Comparing minibinder mutants against a Janibacter WXG100 protein

The target is a WXG100 family type VII secretion target from Janibacter.

Target sequence: MDTGTLLPGELTTTADRLERCAARLEVTALQVRVATATTWRGEAATLHRERVAEHADDIAALAERVRRAAQRVRTLQHVAEQRLDLVGAVDLTAGVGR

Starting binder sequence: SKKLKKEVKKSKKFVKDAKKYVSEHGGDDDLTNLIKLVIDALDAVAKRAEKWLKREGKLGIKKKDIEGIENNFISTQKELQKIIEKLQKKL

The predicted pose of the binder on its target:
Amino acid sequence: MDTGTLLPGELTTTADRLERCAARLEVTALQVRVATATTWRGEAATLHRERVAEHADDIAALAERVRRAAQRVRTLQHVAEQRLDLVGAVDLTAGVGR
Amino acid sequence: SKKLKKEVKKSKKFVKDAKKYVSEHGGDDDLTNLIKLVIDALDAVAKRAEKWLKREGKLGIKKKDIEGIENNFISTQKELQKIIEKLQKKL
């Protein structure tokens, strides 16, 4: 209806999709951390292992950012559900009144 | 890696286009702020994937594990793009 109104079902779907993106990023970060435990040795390997660990940390931080977006969607979902519940309560009151 | 490189380029263009769209059609409301947040997340994911591409051959990681990591970056970028597209239609 109005541009500022999102349906609860649309918000639920969006939050779920964002959570799955965050979960995928967390799995990716774990995969990177585990993969650096290879048999590759030497000073170059040590430096790259440290840099890969930094990459894994940064990917985990990205997952957290996406989860924050999902949390904001869930907040909007709760507001939307409250608005629908309030409208329903008003409609019931109006019906009794007439 | 060619698939990931292509998706990173697509995401970078997508982010630029999406930022412009939000600037032209958005306001100071929850939907606009949400779209901006998801755009920023996509941009950050694409930039991290780009850094990964520069390093993946030097990390001593098995090809199978590299493929999985790349697929996850690709899938995440595609999904974030779809979410942004759906939200933008509500503007």
């Amino acid at each position: 209806m109005d541009t500022g109104t999102l349906l609860p079902g649309e918000l639920t779907t969006t939050a779920d999709r964002l959570e799955r993106c965050a979960a995928r990023l967390e799995v990716t970060a774990l995969q990177v951390r585990v993969a650096t435990a290879t048999t590759w040795r030497g000073e170059a390997a040590t430096l790259h292992r440290e840099r890969v660990a930094e990459h894994a940390d940064d990917i985990a931080a990205l997952a957290e950012r996406v989860r924050r977006a999902a949390q904001r969607v869930r907040t909007l979902q709760h507001v939307a559900e409250q608005r629908l519940d309030l409208v329903g309560a008003v409609d019931l009151t109006a019906g009794v009144g007439r | 890696s060619k698939k990931l490189k292509k998706e990173v380029k697509k995401s970078k263009k997508f982010v630029k286009d999406a930022k412009k769209y939000v600037s032209e059609h958005g306001g100071d409301d929850d939907l606009t702020n949400l779209i901006k947040l998801v755009i920023d997340a996509l941009d950050a994911v694409a930039k991290r994937a780009e850094k990964w591409l520069k390093r993946e051959g030097k990390l001593g990681i098995k090809k199978k594990d590299i493929e999985g990591i790349e697929n996850n970056f690709i899938s995440t970028q595609k999904e974030l793009q779809k979410i942004i597209e759906k939200l933008q239609k509500k503007l």

All structures and outcomes here come from comparing computed models of the complex, and none is measured.

The first mutant combines V45F, K58G and E79D. In the starting binder, Val45 rests on target Leu25, Lys58 grazes target His48, and Glu79 touches target Cys21 and forms a salt bridge with target Arg17. Is predicted binding an improvement or a regression over the start? A regression, so the start remains the running best. Binder Phe45 adds target Leu62, Gly58 makes little contact, and Asp79 switches its salt bridge to target Arg24. Binder Arg48 loses its hydrogen bond to target His55. The bulky ring may disturb its neighbors, but no mutation can be blamed alone.

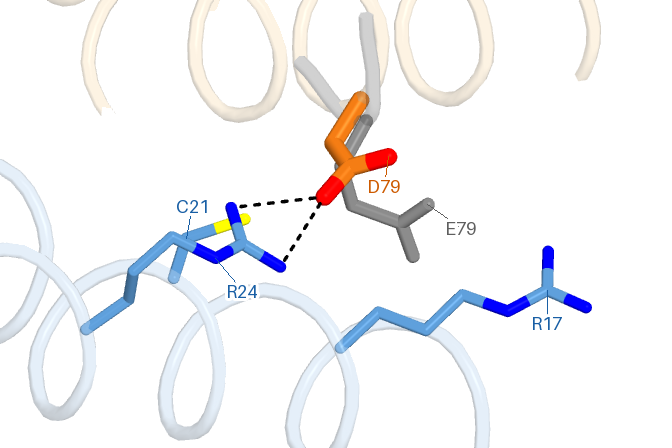
E79D is shown with the old side chain in gray, the new one in orange, and target Arg17, Cys21 and Arg24 in blue. Here and below, any dashes link polar atoms that lie close in one sampled model; the discussion ignores those that don't recur across predictions.

Binder Thr76, in helix 3, lies against target Leu25. Would T76Y make the binder better? Probably not; the prediction looks worse. The tyrosine reaches target Cys21, Arg24, Leu25 and Thr28 and makes hydrogen bonds, but binder Ile69, Asn72 and Ser75 each give up a contact. A large ring here seems to fit at its neighbors' expense.

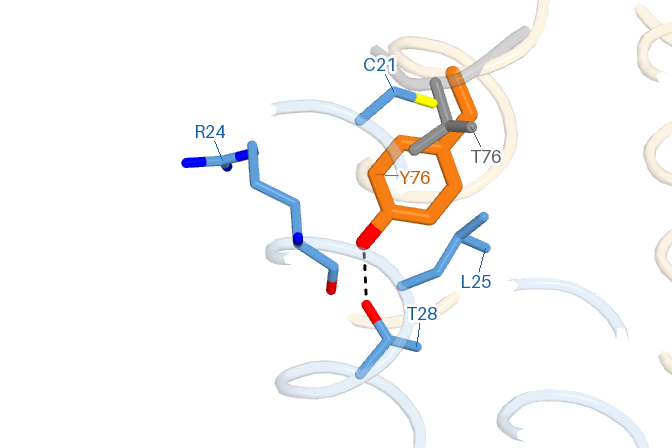
T76Y is shown with target Cys21, Arg24, Leu25 and Thr28.

Binder Ile61, in a loop, touches target Ala35, while binder Glu79 pairs with target Arg17. What happens to predicted binding with I61L and E79S? It likely stays put, and neither is kept. The leucine preserves the contact, whereas the serine loses the salt bridge and only brushes target Cys21 and Arg24. That bridge appears dispensable in this setting.

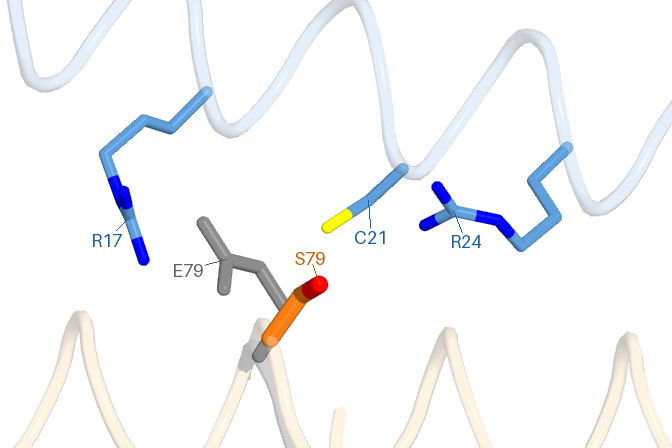
E79S is shown with target Arg17, Cys21 and Arg24.

Binder Gly68, in helix 3, hardly reaches target Gln31. Is G68R an upgrade? Yes, a predicted upgrade, and this mutant becomes the running best. The arginine lies against target Gln31. The gain may come from that contact, from replacing a flexible glycine with a residue better suited to a helix, or from both.

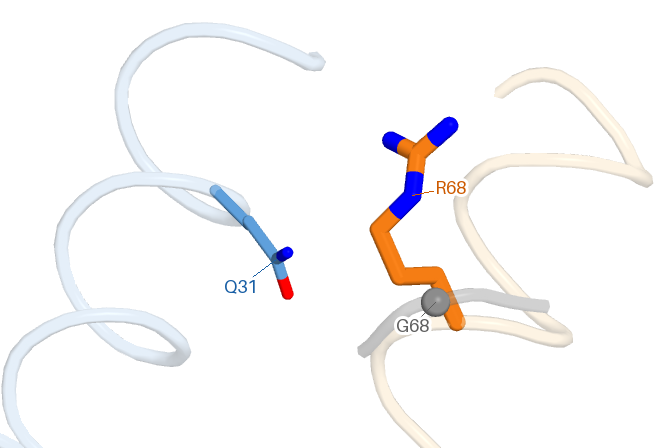
G68R is shown beside target Gln31.

Binder Val45, in helix 2, now makes light contact with target Leu25 and Leu62. Should we expect V45N to leave binding intact, or change it? The prediction is a change for the worse. Asparagine brushes the same leucines, so the contacts alone offer no explanation. A polar amide is plausibly costly in these hydrophobic surroundings.

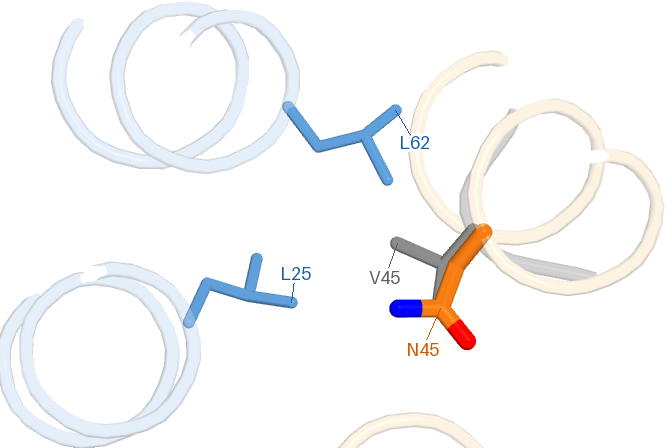
V45N is shown with target Leu25 and Leu62.

Binder Lys90, near the end of helix 3, touches target Leu6 and forms a salt bridge with target Glu10. With K90T, is predicted binding tightened or loosened? Seemingly neither, so the lysine stays. Threonine keeps the leucine contact but loses the bridge, while binder Lys86 comes against target Glu10. This charge pair probably contributes little.

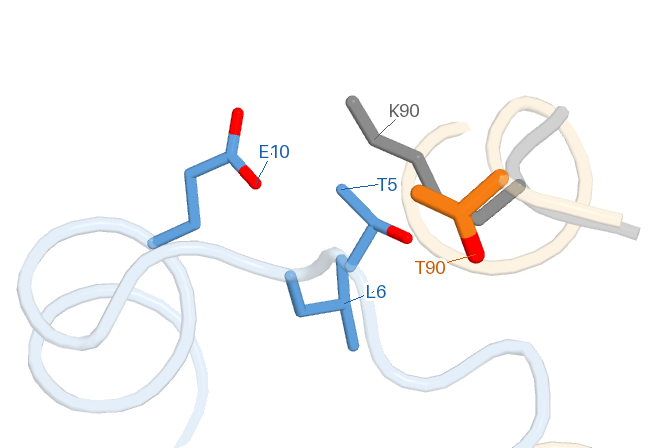
K90T is shown with target Thr5, Leu6 and Glu10.

Binder Leu37 rests on target Ala69, binder Ala41 grazes target Arg65 and Val66, and binder Arg68 meets target Gln31. Do L37G, A41V and R68E together bring an improvement or a regression? Neither; the mutant is predicted to be on par with the running best and is set aside. Binder Gly37 has no stable contact, Val41 leans on target Arg65, and Glu68 hydrogen-bonds to target Gln31. Losses and gains may cancel, and position 68 may not need arginine specifically.

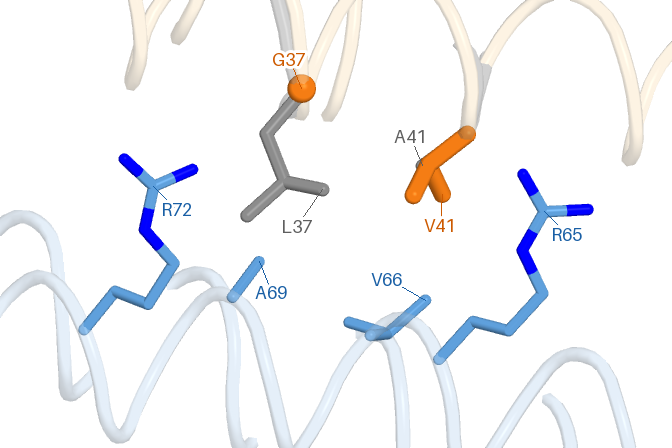
A41V and L37G are shown with target Arg65, Val66, Ala69 and Arg72.

Binder Gly60, in the loop, skims target His48. In helix 3, binder Lys82 just reaches target Arg17, and binder Ile83 sits against target Arg17 and Leu18. Would G60E, K82E and I83L make the binder better? Probably, yes, and all three enter the running best. Binder Glu60 meets target Trp40 and His48, with a backbone hydrogen bond to the latter. Binder Glu82 forms a salt bridge with target Arg17, and binder Leu83 adds target Thr14. Turning a like charge into an opposite one is a plausible benefit, though this mutant cannot separate the effects.

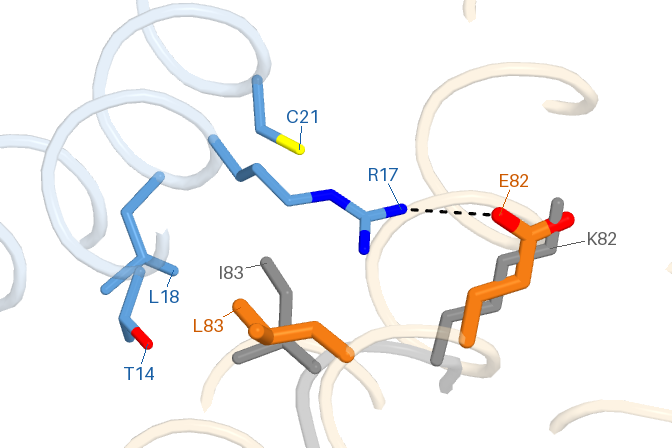
I83L and K82E are shown with target Thr14, Arg17, Leu18 and Cys21.

E60G undoes the loop mutation alone, removing the binder glutamate that contacts target Trp40 and His48. What happens to predicted binding? It likely stays put, and the running best retains Glu60. Glycine makes no lasting contact with the target, which suggests that the preceding gain comes mainly from K82E, I83L or both.

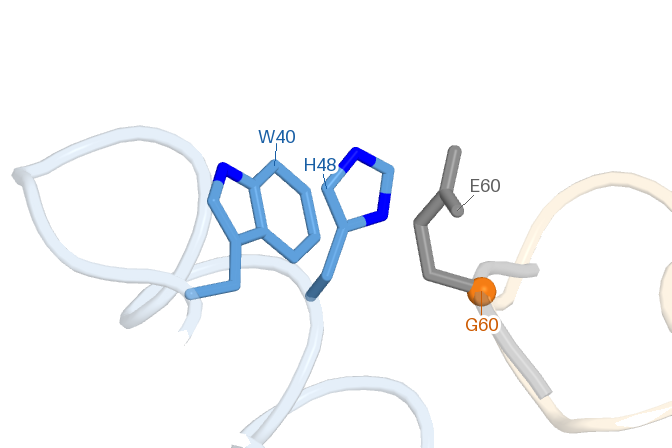
E60G is shown with target Trp40 and His48.

Binder Val45 now touches target Leu62, binder Ser75 meets target Arg24, and binder Thr76 rests on target Cys21 and Leu25. Is the combination of V45M, S75D and T76E an upgrade? No, a predicted downgrade. Binder Met45 adds target Leu25, Asp75 loses touch with the target, and Glu76 trades target Leu25 for a salt bridge with target Arg24. Packing by binder Leu37, Val38 and Leu59 also suffers. A charge may suit the partly hydrophobic site at position 76 poorly, though the other mutations could be responsible.

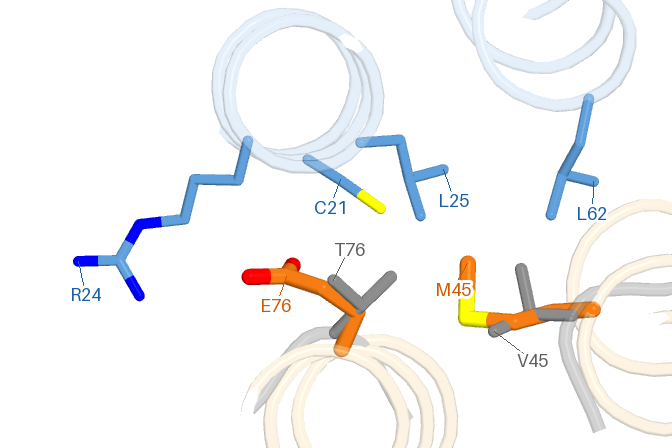
T76E and V45M are shown with target Cys21, Arg24, Leu25 and Leu62.

Along binder helix 2, Leu31 touches target Gly4 and Leu6, Leu34 touches target Thr14 and Val73, and Val45 touches target Leu62. Should we expect L31F, L34I and V45M to leave binding intact, or change it? Change it for the worse, according to the prediction. Binder Phe31 keeps only target Leu6, Ile34 lies against target Arg72, Val73 and Leu76, and Met45 again adds target Leu25. All three remain hydrophobic, so shape is the likelier problem. V45M recurs from the previous mutant but is not isolated in either.

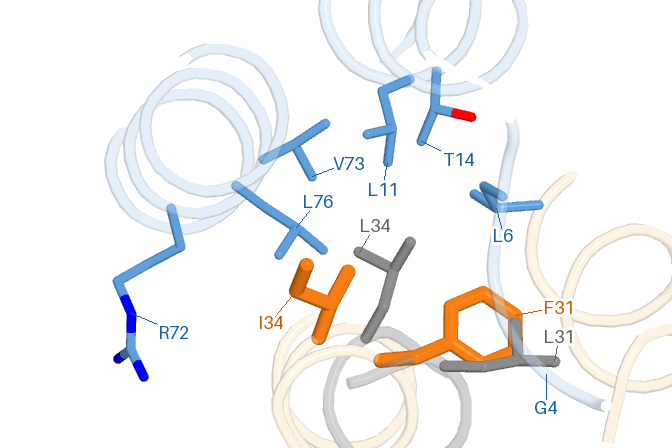
L34I and L31F are shown with target Gly4, Leu6, Thr14, Arg72, Val73 and Leu76.

Binder Asp29 sits in a loop without a regular target partner, while binder Leu34 contacts target Thr14 and Val73. With D29N and L34Y, is predicted binding tightened or loosened? Loosened, by the look of it. The asparagine also lacks a partner, the tyrosine moves to target Leu6, Leu11 and Leu76, and binder Leu37 loses target Ala69. The ring is the likelier cause, perhaps being too large for the leucine's place.

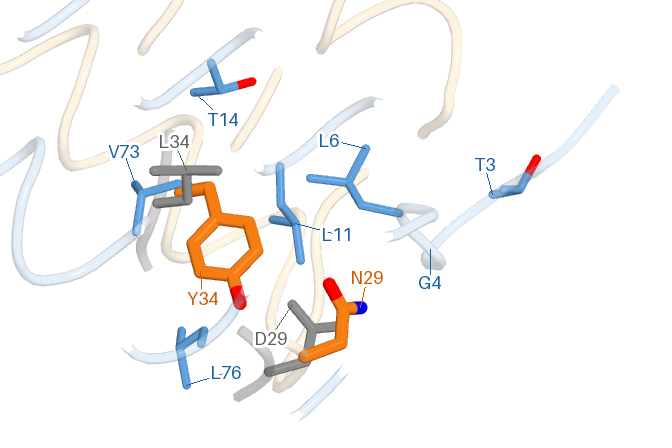
L34Y and D29N are shown with target Leu6, Leu11, Thr14, Val73 and Leu76.

In binder helix 3, Ile69 nestles against target Thr28, Gln31 and Val32, and Leu80 touches target Cys21. In predicted binding, is the mutant with I69E and L80M an improvement or a regression? A large regression. Binder Glu69 stays against target Thr28 and Val32 and hydrogen-bonds to target His55, while binder Met80 adds target Val66. Burying a carboxylate probably costs much more than the hydrogen bond returns, although the methionine may contribute.

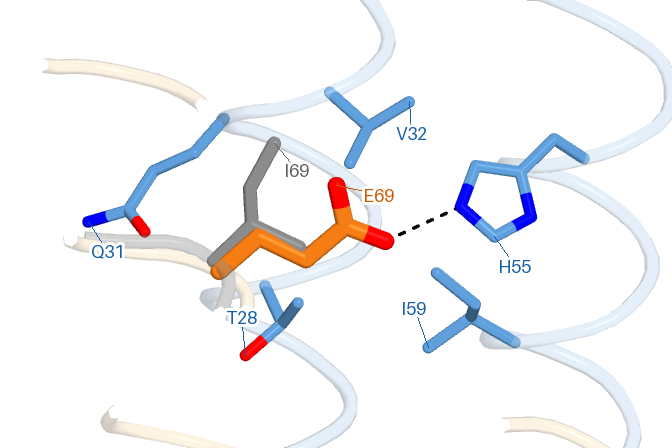
I69E is shown with target Thr28, Gln31, Val32, His55 and Ile59.

Binder Arg48 lies along target Asp58, Ile59 and Leu62, bridging to the aspartate and hydrogen-bonding to target His55. Binder Arg55 also touches that histidine, and binder Glu60 meets target Trp40 and His48. Would R48Q, R55D and E60G make the binder better? Probably not; the prediction looks unchanged, and the running best stands. Binder Gln48 keeps the packing but loses both polar links, while Gly60 makes only faint contact. Binder Asp55 gains a salt bridge with target Arg51 and a hydrogen bond to target His55, possibly offsetting the loss.

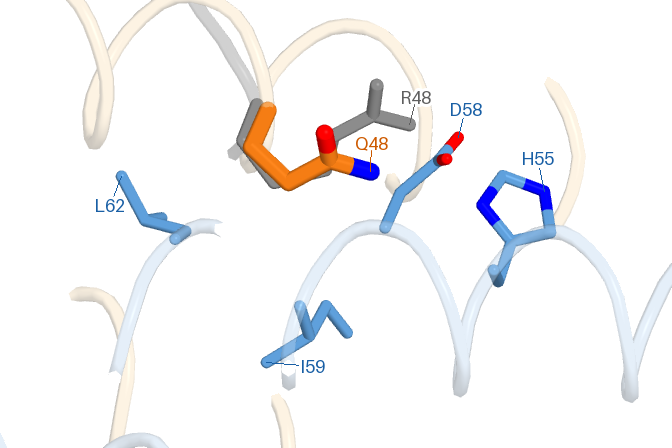
R48Q is shown with target His55, Asp58, Ile59 and Leu62.

Binder Asp29 still has no consistent contact with the target. What happens to predicted binding with D29S alone? It likely stays put, and the mutation is not kept. Serine finds no partner either, and despite small packing shifts elsewhere, this loop position seems to matter little.

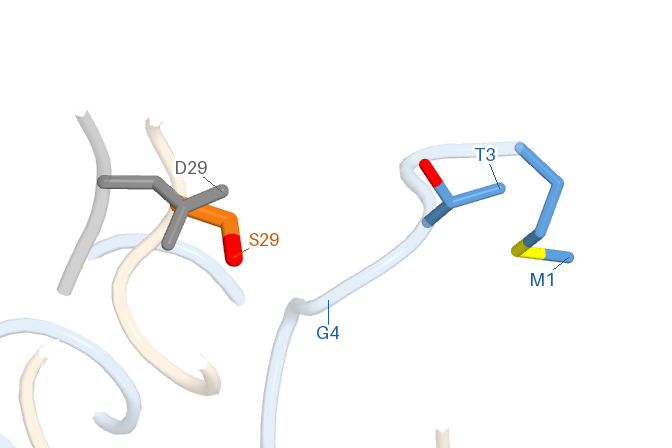
D29S is shown with target Met1, Thr3 and Gly4.

In binder helix 3, Asp65 touches target Ala35, Ile69 meets target Thr28, Gln31 and Val32, and Thr76 meets target Cys21 and Leu25. Are D65L, I69R and T76V together an upgrade? No, a large predicted downgrade. Binder Leu65 only grazes the alanine, Arg69 keeps the isoleucine's partners and hydrogen-bonds to the backbone of target Gln31, and Val76 adds target Arg24. Binder Asn72 loses packing against target Arg24 and Thr28. A charge at position 69 again accompanies a steep drop, suggesting a need for a hydrophobic residue, though neither mutant tests it alone.

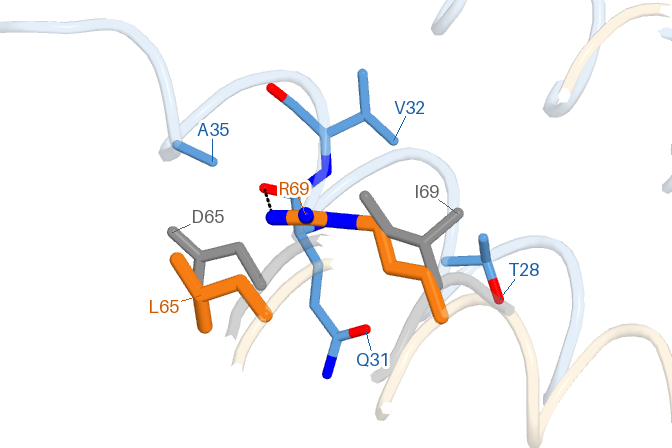
I69R and D65L are shown with target Thr28, Gln31, Val32 and Ala35.

In binder helix 2, Ala41 scarcely reaches target Val66, and Arg55 rests on target His55. Should we expect A41L and R55D to leave binding intact, or change it? The predicted change is for the better, and both join the running best. Binder Leu41 settles against target Arg65 and Val66, while binder Asp55 again pairs with target Arg51 and hydrogen-bonds to target His55. Filling spare room and complementing a positive charge could both help. Unlike the earlier mutant with R55D, this one also retains binder Arg48.

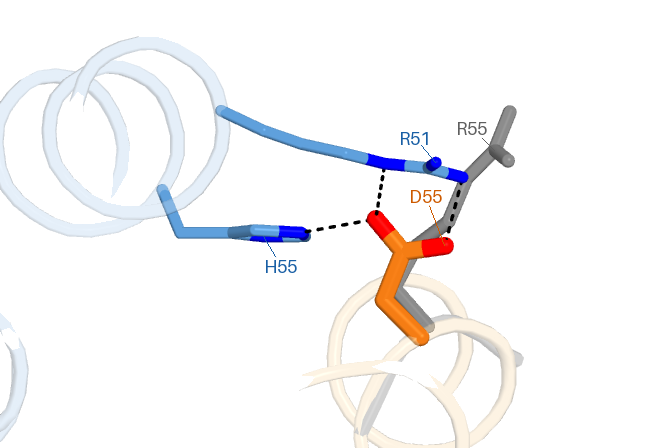
R55D is shown with target Arg51 and His55.

Binder Leu41 now contacts target Arg65 and Val66, and binder Ile61 touches target Ala35. With L41E and I61F, is predicted binding tightened or loosened? Seemingly neither, so the running best is unchanged. The glutamate keeps both partners, adds target Ala69 and forms a salt bridge with target Arg65, while the phenylalanine adds target Val52. Position 41 may tolerate a negative charge because an arginine is there to pair with it.

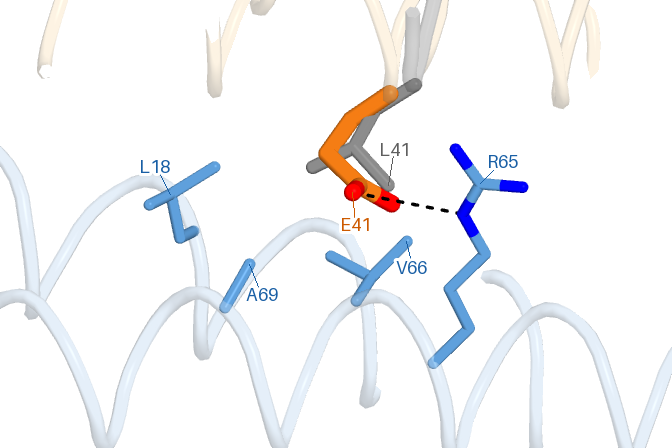
L41E is shown with target Leu18, Arg65, Val66 and Ala69.

Binder Leu34 now lightly brushes target Leu6, Leu11, Thr14 and Val73, and binder Leu37 rests on target Ala69. Binder Asn72 touches target Arg24 and hydrogen-bonds to target Thr28. Do L34H, L37R and N72S bring an improvement or a regression in predicted binding? A regression. Binder His34 contacts target Thr14 and Val73, Ser72 hydrogen-bonds to target Thr28 and the backbone of target Arg24, and Arg37 lands beside target Arg72. Repulsion between the arginines is a plausible cause, as is the more polar residue at position 34.

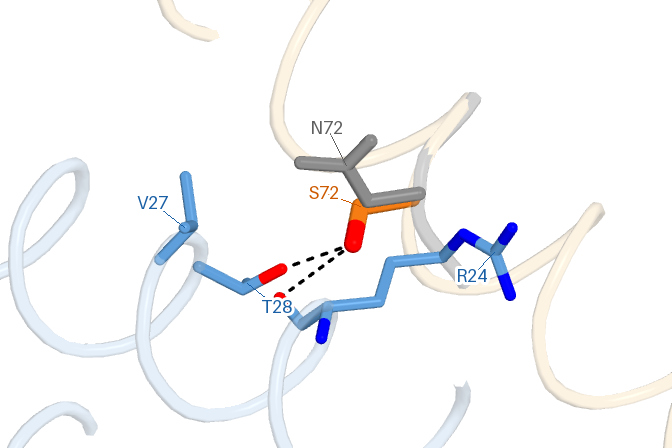
N72S is shown with target Arg24, Val27 and Thr28.

The overall best design carries A41L, R55D, G60E, G68R, K82E and I83L. It is predicted to be far better than the start, and its interface is modelled with confidence.

Final binder sequence: SKKLKKEVKKSKKFVKDAKKYVSEHGGDDDLTNLIKLVIDLLDAVAKRAEKWLKDEGKLEIKKKDIERIENNFISTQKELQELIEKLQKKL

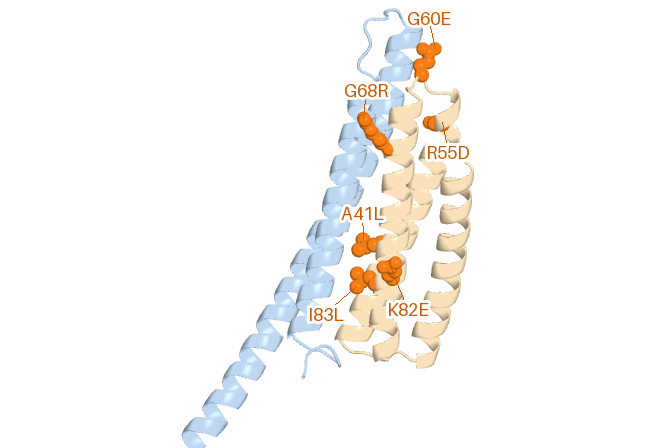
The whole final complex is shown with the target in pale blue, the binder in pale orange, and side chains that differ from the start as orange spheres.

Against this target, the predictions favor a closely fitted hydrophobic face on binder helices 2 and 3. Binder Ile69, against target Gln31 and Val32, appears especially important. Compact residues are favored at binder Val45 and Thr76, near target Leu62 and Leu25, as is leucine at position 34. Position 41 accommodates a side chain long enough to reach target Arg65 and Val66. Binder Trp52 and Phe73 also line this face, although no mutant tests them.

Around that face, the predictions favor complementary charges: binder Asp55 by target Arg51, binder Glu82 by target Arg17 with binder Leu83 alongside, and probably binder Arg48 by target Asp58. These preferences are inferred from combined mutations, whereas arginine over glycine at binder position 68 is supported on its own. Binder positions 29, 60, 61 and 90 tolerate the substitutions tried.

The predictions disfavor asparagine at binder position 45 and tyrosine at 76. With less certainty about the individual cause, they also argue against either charge at 69, larger residues at 45, rings at 34 and a positive charge facing target Arg72. An added hydrogen bond or salt bridge is no assurance of better predicted binding, especially when it disturbs the hydrophobic fit.